# Pairing a minibinder with a UspA domain

An exposed β-strand poses a chemical problem. Its backbone needs hydrogen-bond partners in the right register, while the greasy and charged side chains around it need suitable neighbors. Here the strand belongs to a UspA domain-containing protein from unclassified Chloroflexota, and the binder has 63 residues.

Target sequence: MQVRRILVSLGGASVDADVIRTAVTLAKANKAEVTAIHVIEVRWNMALDAVLEAETERGEVLLDDAAKIASQSGLTIETELLQAREAAAAIIDTAREKKADLIVLGMPFRKRLGRVYVGRTVQNVYTGAPCAVLAYRQEELG

Starting binder: QKKKYQFAFELEYDKNGKGYLYVFIRDLKNGKIKLIEKYEGENIEKAIKELIKALKKLKKEFQ

All structures and effects on binding below are computed from modelled complexes, not measured. At the start, the binder's first strand pairs with target V133 through E139, and its helix lies against target M1, T22, L26 and L134. Each variant is made from the running best and compared with it, and substitutions always refer to the binder.

## The paired strand and its neighboring helix

Q: True or false: relative to the starting design, Q6V is predicted to favor binding.

A: False; binding is predicted to be about the same. Early in the binder's strand, Q6 hydrogen-bonds to the backbone of target A129 and C131. Valine cannot do this but still touches C131, so those bonds appear dispensable. The starting design stays.

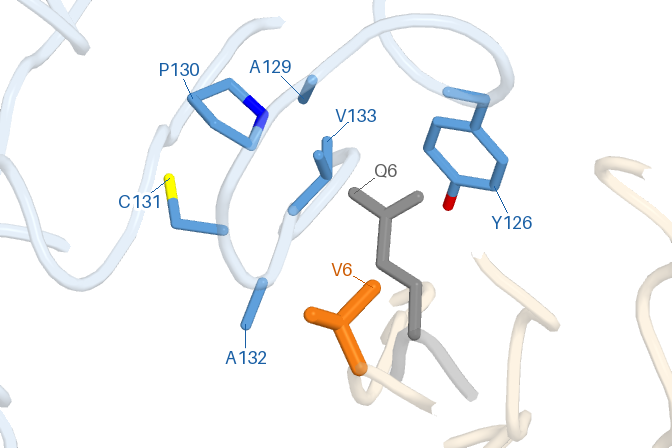
Q6V near target A129 and C131, with the old side chain gray, the new one orange and target residues blue. Here and below, any dashes link polar atoms that lie close in one sampled model; some don't hold up in repeat predictions, and the text doesn't count them.

Q: Is E12A + L51Y + L55V expected to bind less well than the running best?

A: Yes, much weaker binding is predicted, and no reliable complex emerges. Binder E12 had formed a salt bridge with target R137. On the helix, L51 had rested against target L26 and L134, and L55 against target M1 and V3. Lost charge pairing and a poorer hydrophobic fit are both plausible causes.

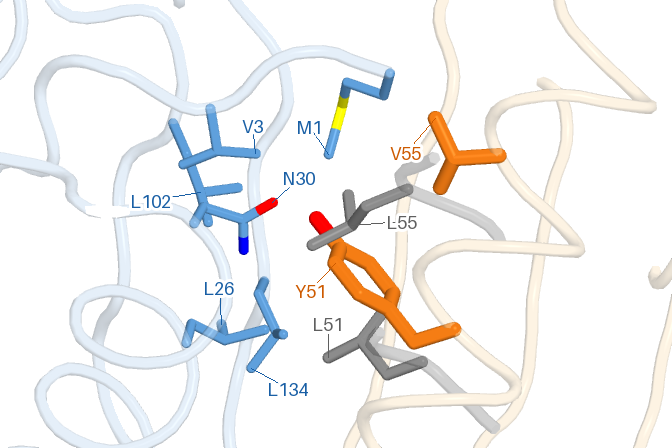
L51Y and L55V with target M1, V3, L26 and L134.

Q: Is L55M worth making?

A: Probably, yes. A gain in binding is predicted. Methionine keeps the leucine's contact and backbone hydrogen bond with target M1, and exchanges target V3 for L26 and L102. Its longer, flexible chain probably reaches further into this hydrophobic patch. L55M joins the running best.

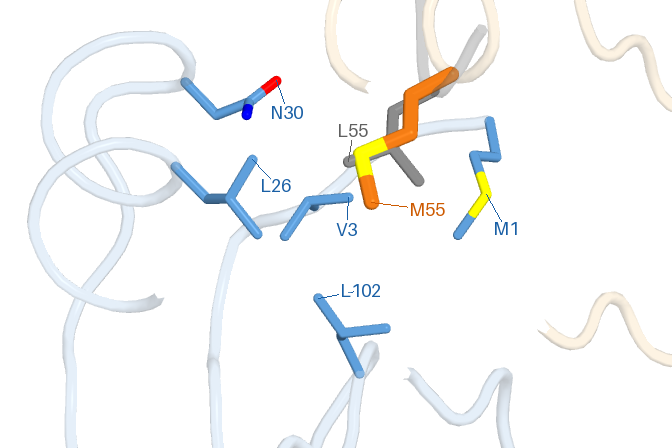
L55M among target M1, V3, L26 and L102.

Q: Would dropping E10K + I52L + M55D mean missing a predicted improvement?

A: No; predicted binding declines steeply, leaving no trustworthy arrangement to inspect. Lysine puts a positive charge where binder E10 had paired with target R137, and aspartate puts a negative one at the hydrophobic site of binder M55. Either could be costly. I52L, beside target L26 and A29, is chemically milder but is not tested alone.

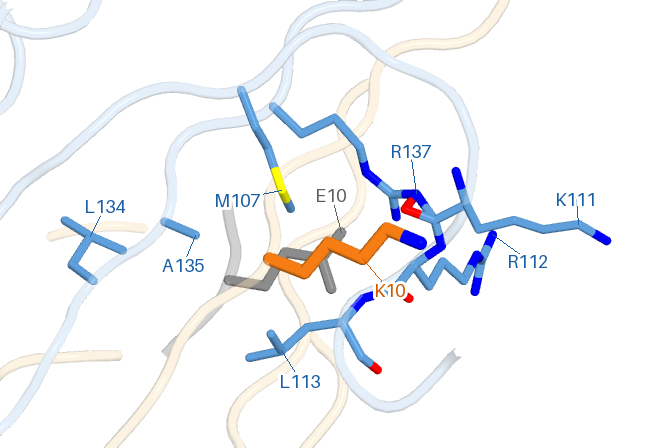
E10K, laid onto the earlier design's pose, near target M107 and R137.

## The strand beside target R137 and E139

Q: True or false: E12K + Y22R + L58V is predicted to favor binding.

A: False; it is predicted to disfavor binding strongly. In the running best, binder E12 pairs with target R112 and R137. Lysine finds target E139 but sits close to R137, as does the new arginine at binder position 22, where tyrosine had no steady contact. Binder Y13 loses its backbone bonds to target R137 and E139, suggesting that repulsion pries the strands apart. Binder V58 only grazes target M1.

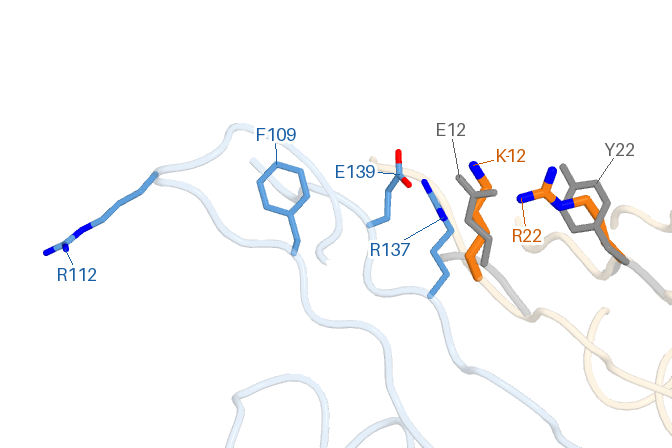
E12K and Y22R with target R112, R137 and E139.

Q: Is weaker binding expected from E10L + Y13L + K46E?

A: No; better binding is predicted. Binder L10 gives up the glutamate's salt bridge with target R137 and settles against A135, a small nonpolar neighbor that may suit it. Binder L13 keeps the tyrosine's backbone bonds and its contact with target Q138. Helix position 46 has no steady target contact either way. The credit cannot be divided, and all three substitutions are carried forward.

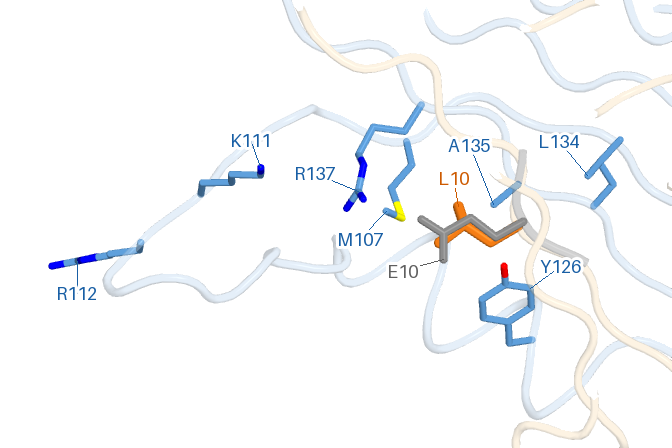
E10L beside target M107, A135 and R137.

Q: Is L13F + K15E + I33M worth pursuing?

A: Probably not; binding is predicted to fall. Binder F13 keeps the leucine's contacts, and M33, on the third strand, leans more firmly on target Y126. In the binder's loop, however, K15 had touched and hydrogen-bonded to target E139, whereas glutamate brings a like charge near it. Repulsion is a reasonable suspect, though binder R26 also loses its hold on target T127.

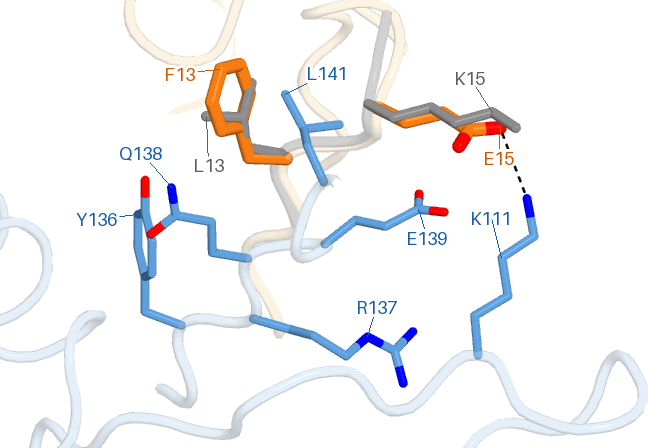
L13F and K15E with target Q138, E139 and L141.

## The hydrophobic face and the rim at target Y126

Q: Would leaving out F9L + L11Y + M55Y forfeit a predicted gain?

A: No; binding is expected to be far weaker, and the complex cannot be placed with confidence. Binder F9 and L11 had both paired with the target strand and covered its L134, while binder M55 lay against target L26 and L102. Shrinking one side chain and introducing two bulky, hydroxyl-bearing rings probably spoils this fit.

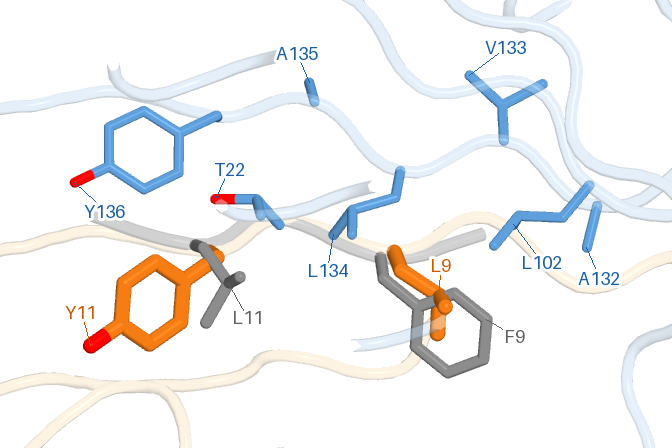
F9L and L11Y near target L134, A135 and Y136.

Q: True or false: L13S + L51V + I52T is expected to favor binding.

A: False; weaker binding is predicted. Binder S13 preserves the backbone pairing but touches target Y136 instead of Q138. Binder V51 still meets target L26 and L134, while T52 trades isoleucine's contacts with target L26 and A29 for a hydrogen bond to N30. All three are smaller, so reduced nonpolar burial may explain the loss.

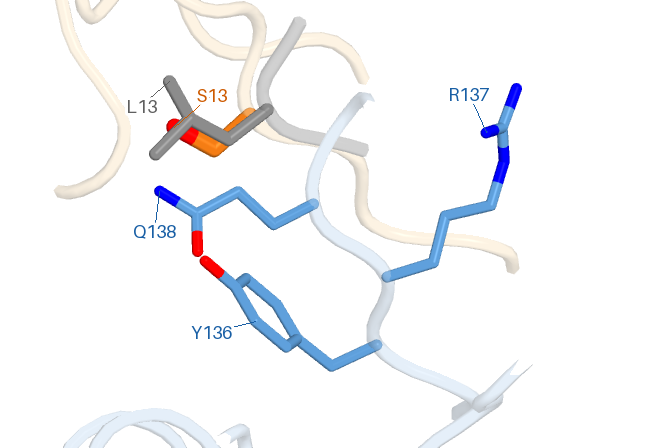
L13S alongside target Y136, R137 and Q138.

Q: Is A8H + I48A + L51S predicted to bind less well?

A: Yes, far weaker binding is expected. Binder A8 had only touched target Y126, and histidine adds hydrogen bonds to the backbone of target Y126 and V133. On the helix, however, A48 loses target T22, and S51 scarcely reaches target L26 and L134. The stripped helix face probably outweighs the new polar contacts.

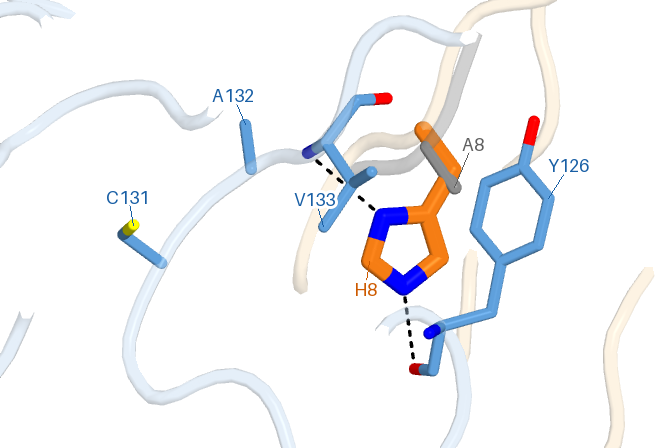
A8H with target Y126, A132 and V133.

Q: Is A8H + L10N + K15R worth adopting?

A: Not for binding; no real change is expected. Binder H8 and N10 both hydrogen-bond to target Y126, and R15 adds a salt bridge with target E139. Meanwhile binder position 10 leaves target A135, and binder F9 and R26 lose bonds to Y126, so gains and losses may cancel. Histidine's tolerance here also points toward the helix substitutions as the previous variant's problem. The running best is unchanged.

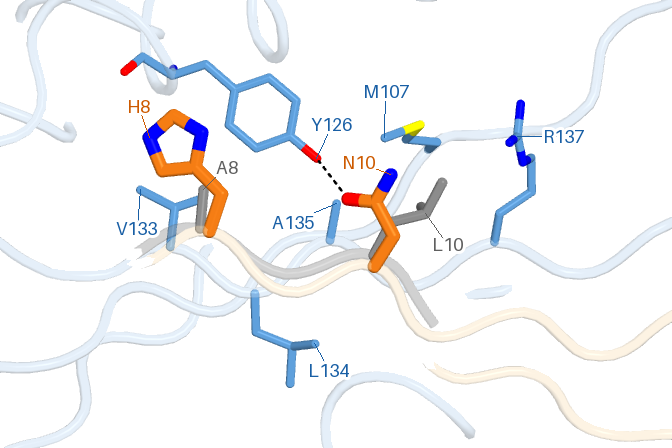
L10N and A8H near target Y126, V133 and A135.

Q: Would discarding L10Y + R26Y + M55Y mean missing a predicted improvement?

A: No; a large drop in binding is predicted, with no dependable docking. From the binder's second strand, R26 had hydrogen-bonded to the backbone of target Y126, T127 and A129, an array tyrosine could hardly reproduce. The other rings may crowd binder position 10, beside target A135, and position 55, beside target L26 and L102.

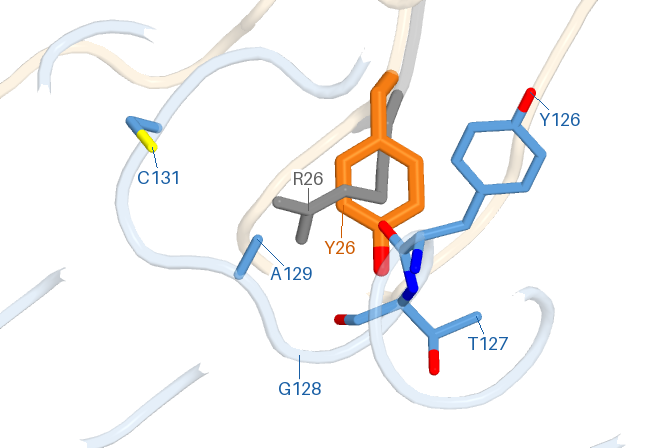
R26Y, laid onto the earlier design's pose, by target Y126, T127 and A129.

## The surface around target M1

Q: True or false: L58Y is predicted to favor binding.

A: False; predicted binding is essentially unaffected. On the binder's helix, L58 makes a backbone hydrogen bond with target M1, whereas tyrosine merely brushes that residue. This position seems peripheral enough to accept a ring, and the running best keeps leucine.

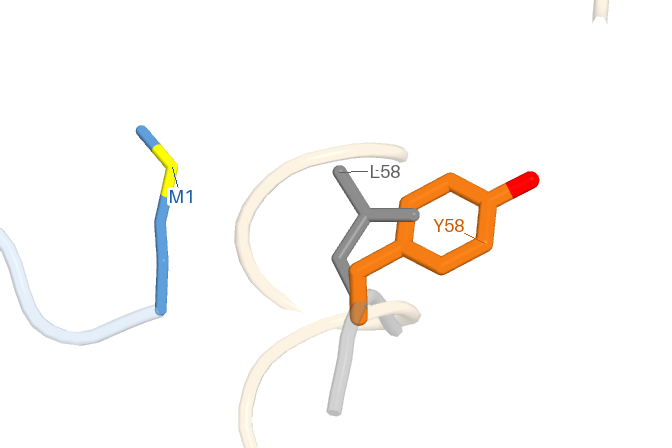
L58Y next to target M1.

Q: Is L58I expected to bind less well than the running best?

A: No, comparable binding is predicted. Isoleucine replaces the backbone bond to target M1 with a nonpolar contact, apparently an even exchange. The variant is not adopted.

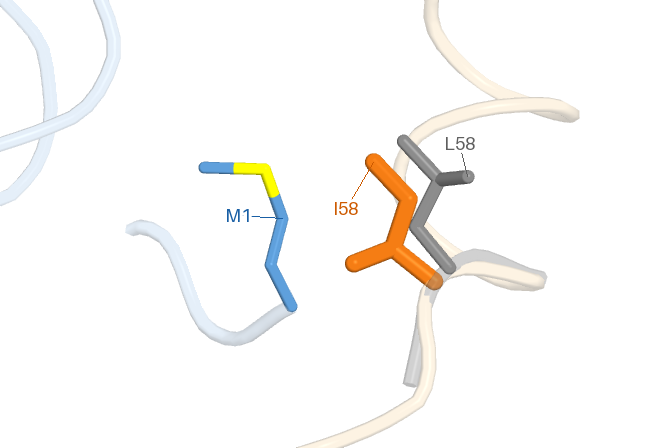
L58I beside target M1.

Q: Is F62E worth making?

A: Not for binding; little change is expected. Near the helix tip, binder F62 has no steady target contact. Glutamate touches target M1 but forms no salt bridge, which may be why it adds little. The running best stands.

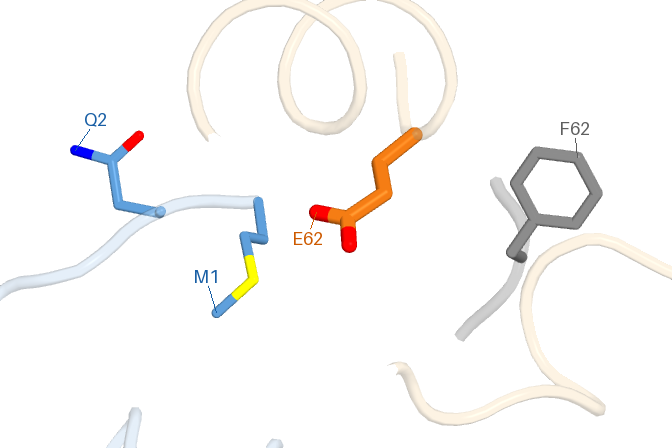
F62E near target M1 and Q2, with the old binder laid onto the new pose.

Q: Would setting aside F9W + L51Y + L58F forfeit a predicted gain?

A: No; predicted binding falls sharply, and no convincing complex forms. Binder F9 had touched target M1 and L134, and binder L51 had covered target L26 and L134. Larger rings may not fit around that shared leucine. L58F, beside target M1, is the less likely cause, since tyrosine is tolerated there.

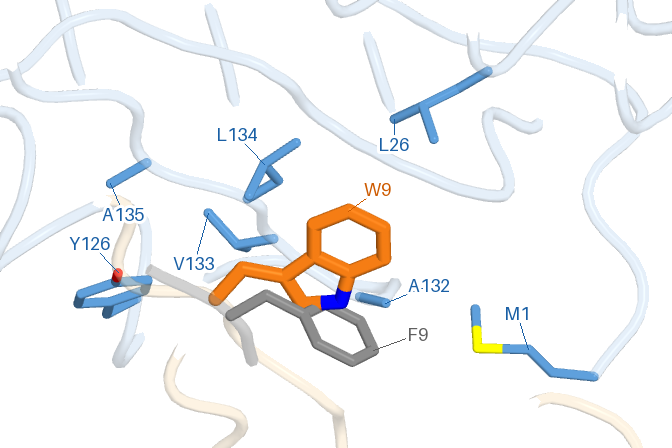
F9W, laid onto the earlier design's pose, with target M1, L26 and L134.

Q: True or false: K4N + L58I + F62E is predicted to favor binding.

A: True; better binding is predicted. Binder I58 rests against target M1, E62 lightly touches target M1 and Q2, and binder M55 gains target V3. Loop position 4 has no steady target contact before or after. Since L58I and F62E are each neutral alone, the gain may come from K4N or from the combination; the contacts do not settle it. All three are kept.

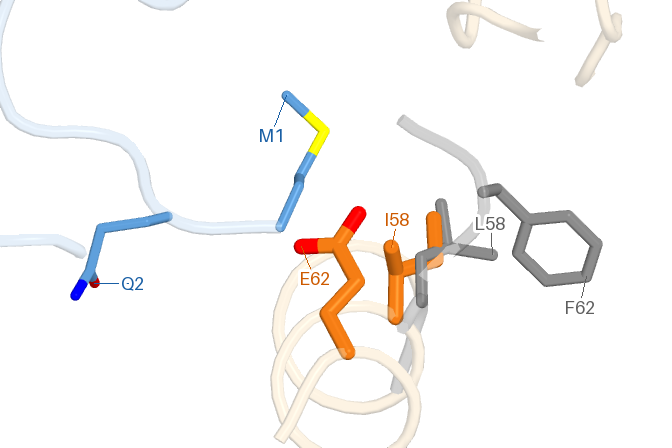
L58I and F62E beside target M1 and Q2.

## The whole interface

The best design overall carries K4N + E10L + Y13L + K46E + L55M + L58I + F62E. It is predicted to bind far better than the start, with a confidently modelled interface.

Final binder: QKKNYQFAFLLELDKNGKGYLYVFIRDLKNGKIKLIEKYEGENIEEAIKELIKAMKKIKKEEQ

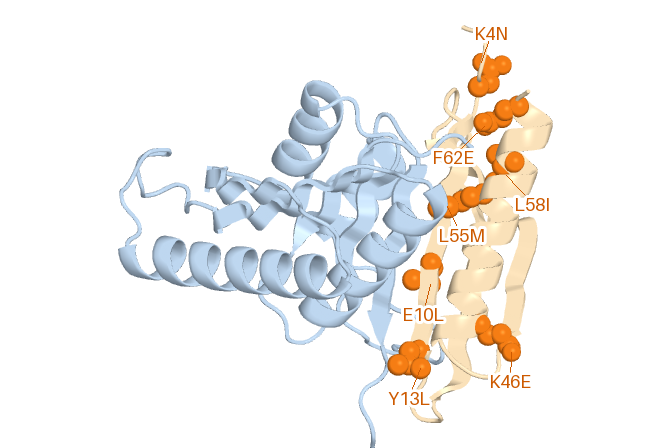
The final complex, with the target pale blue, the binder pale orange and side chains that differ from the start as orange spheres.

The predictions favor a binder whose positions 7, 9, 11 and 13 pair backbone to backbone with target V133, A135, R137 and E139. Beside that strand, they favor a snug nonpolar surface: binder F9, L11 and L51 over target L134, I48 against target T22, I52 against target L26 and A29, and M55 reaching target L26 and L102. L55M is the only substitution shown to help by itself.

Toward the edges, the favored design has leucine at binder positions 10 and 13, an acid at 12 facing target R137, a base at 15 near target E139, and arginine at 26 bonding to the target backbone around T127. Binder positions 6, 8, 58 and 62 appear more forgiving.

The things to avoid are inferred from combined substitutions: like charges beside target R137 or E139, small or polar side chains on the helix's hydrophobic face, and larger rings at binder positions 9, 11, 51 and 55.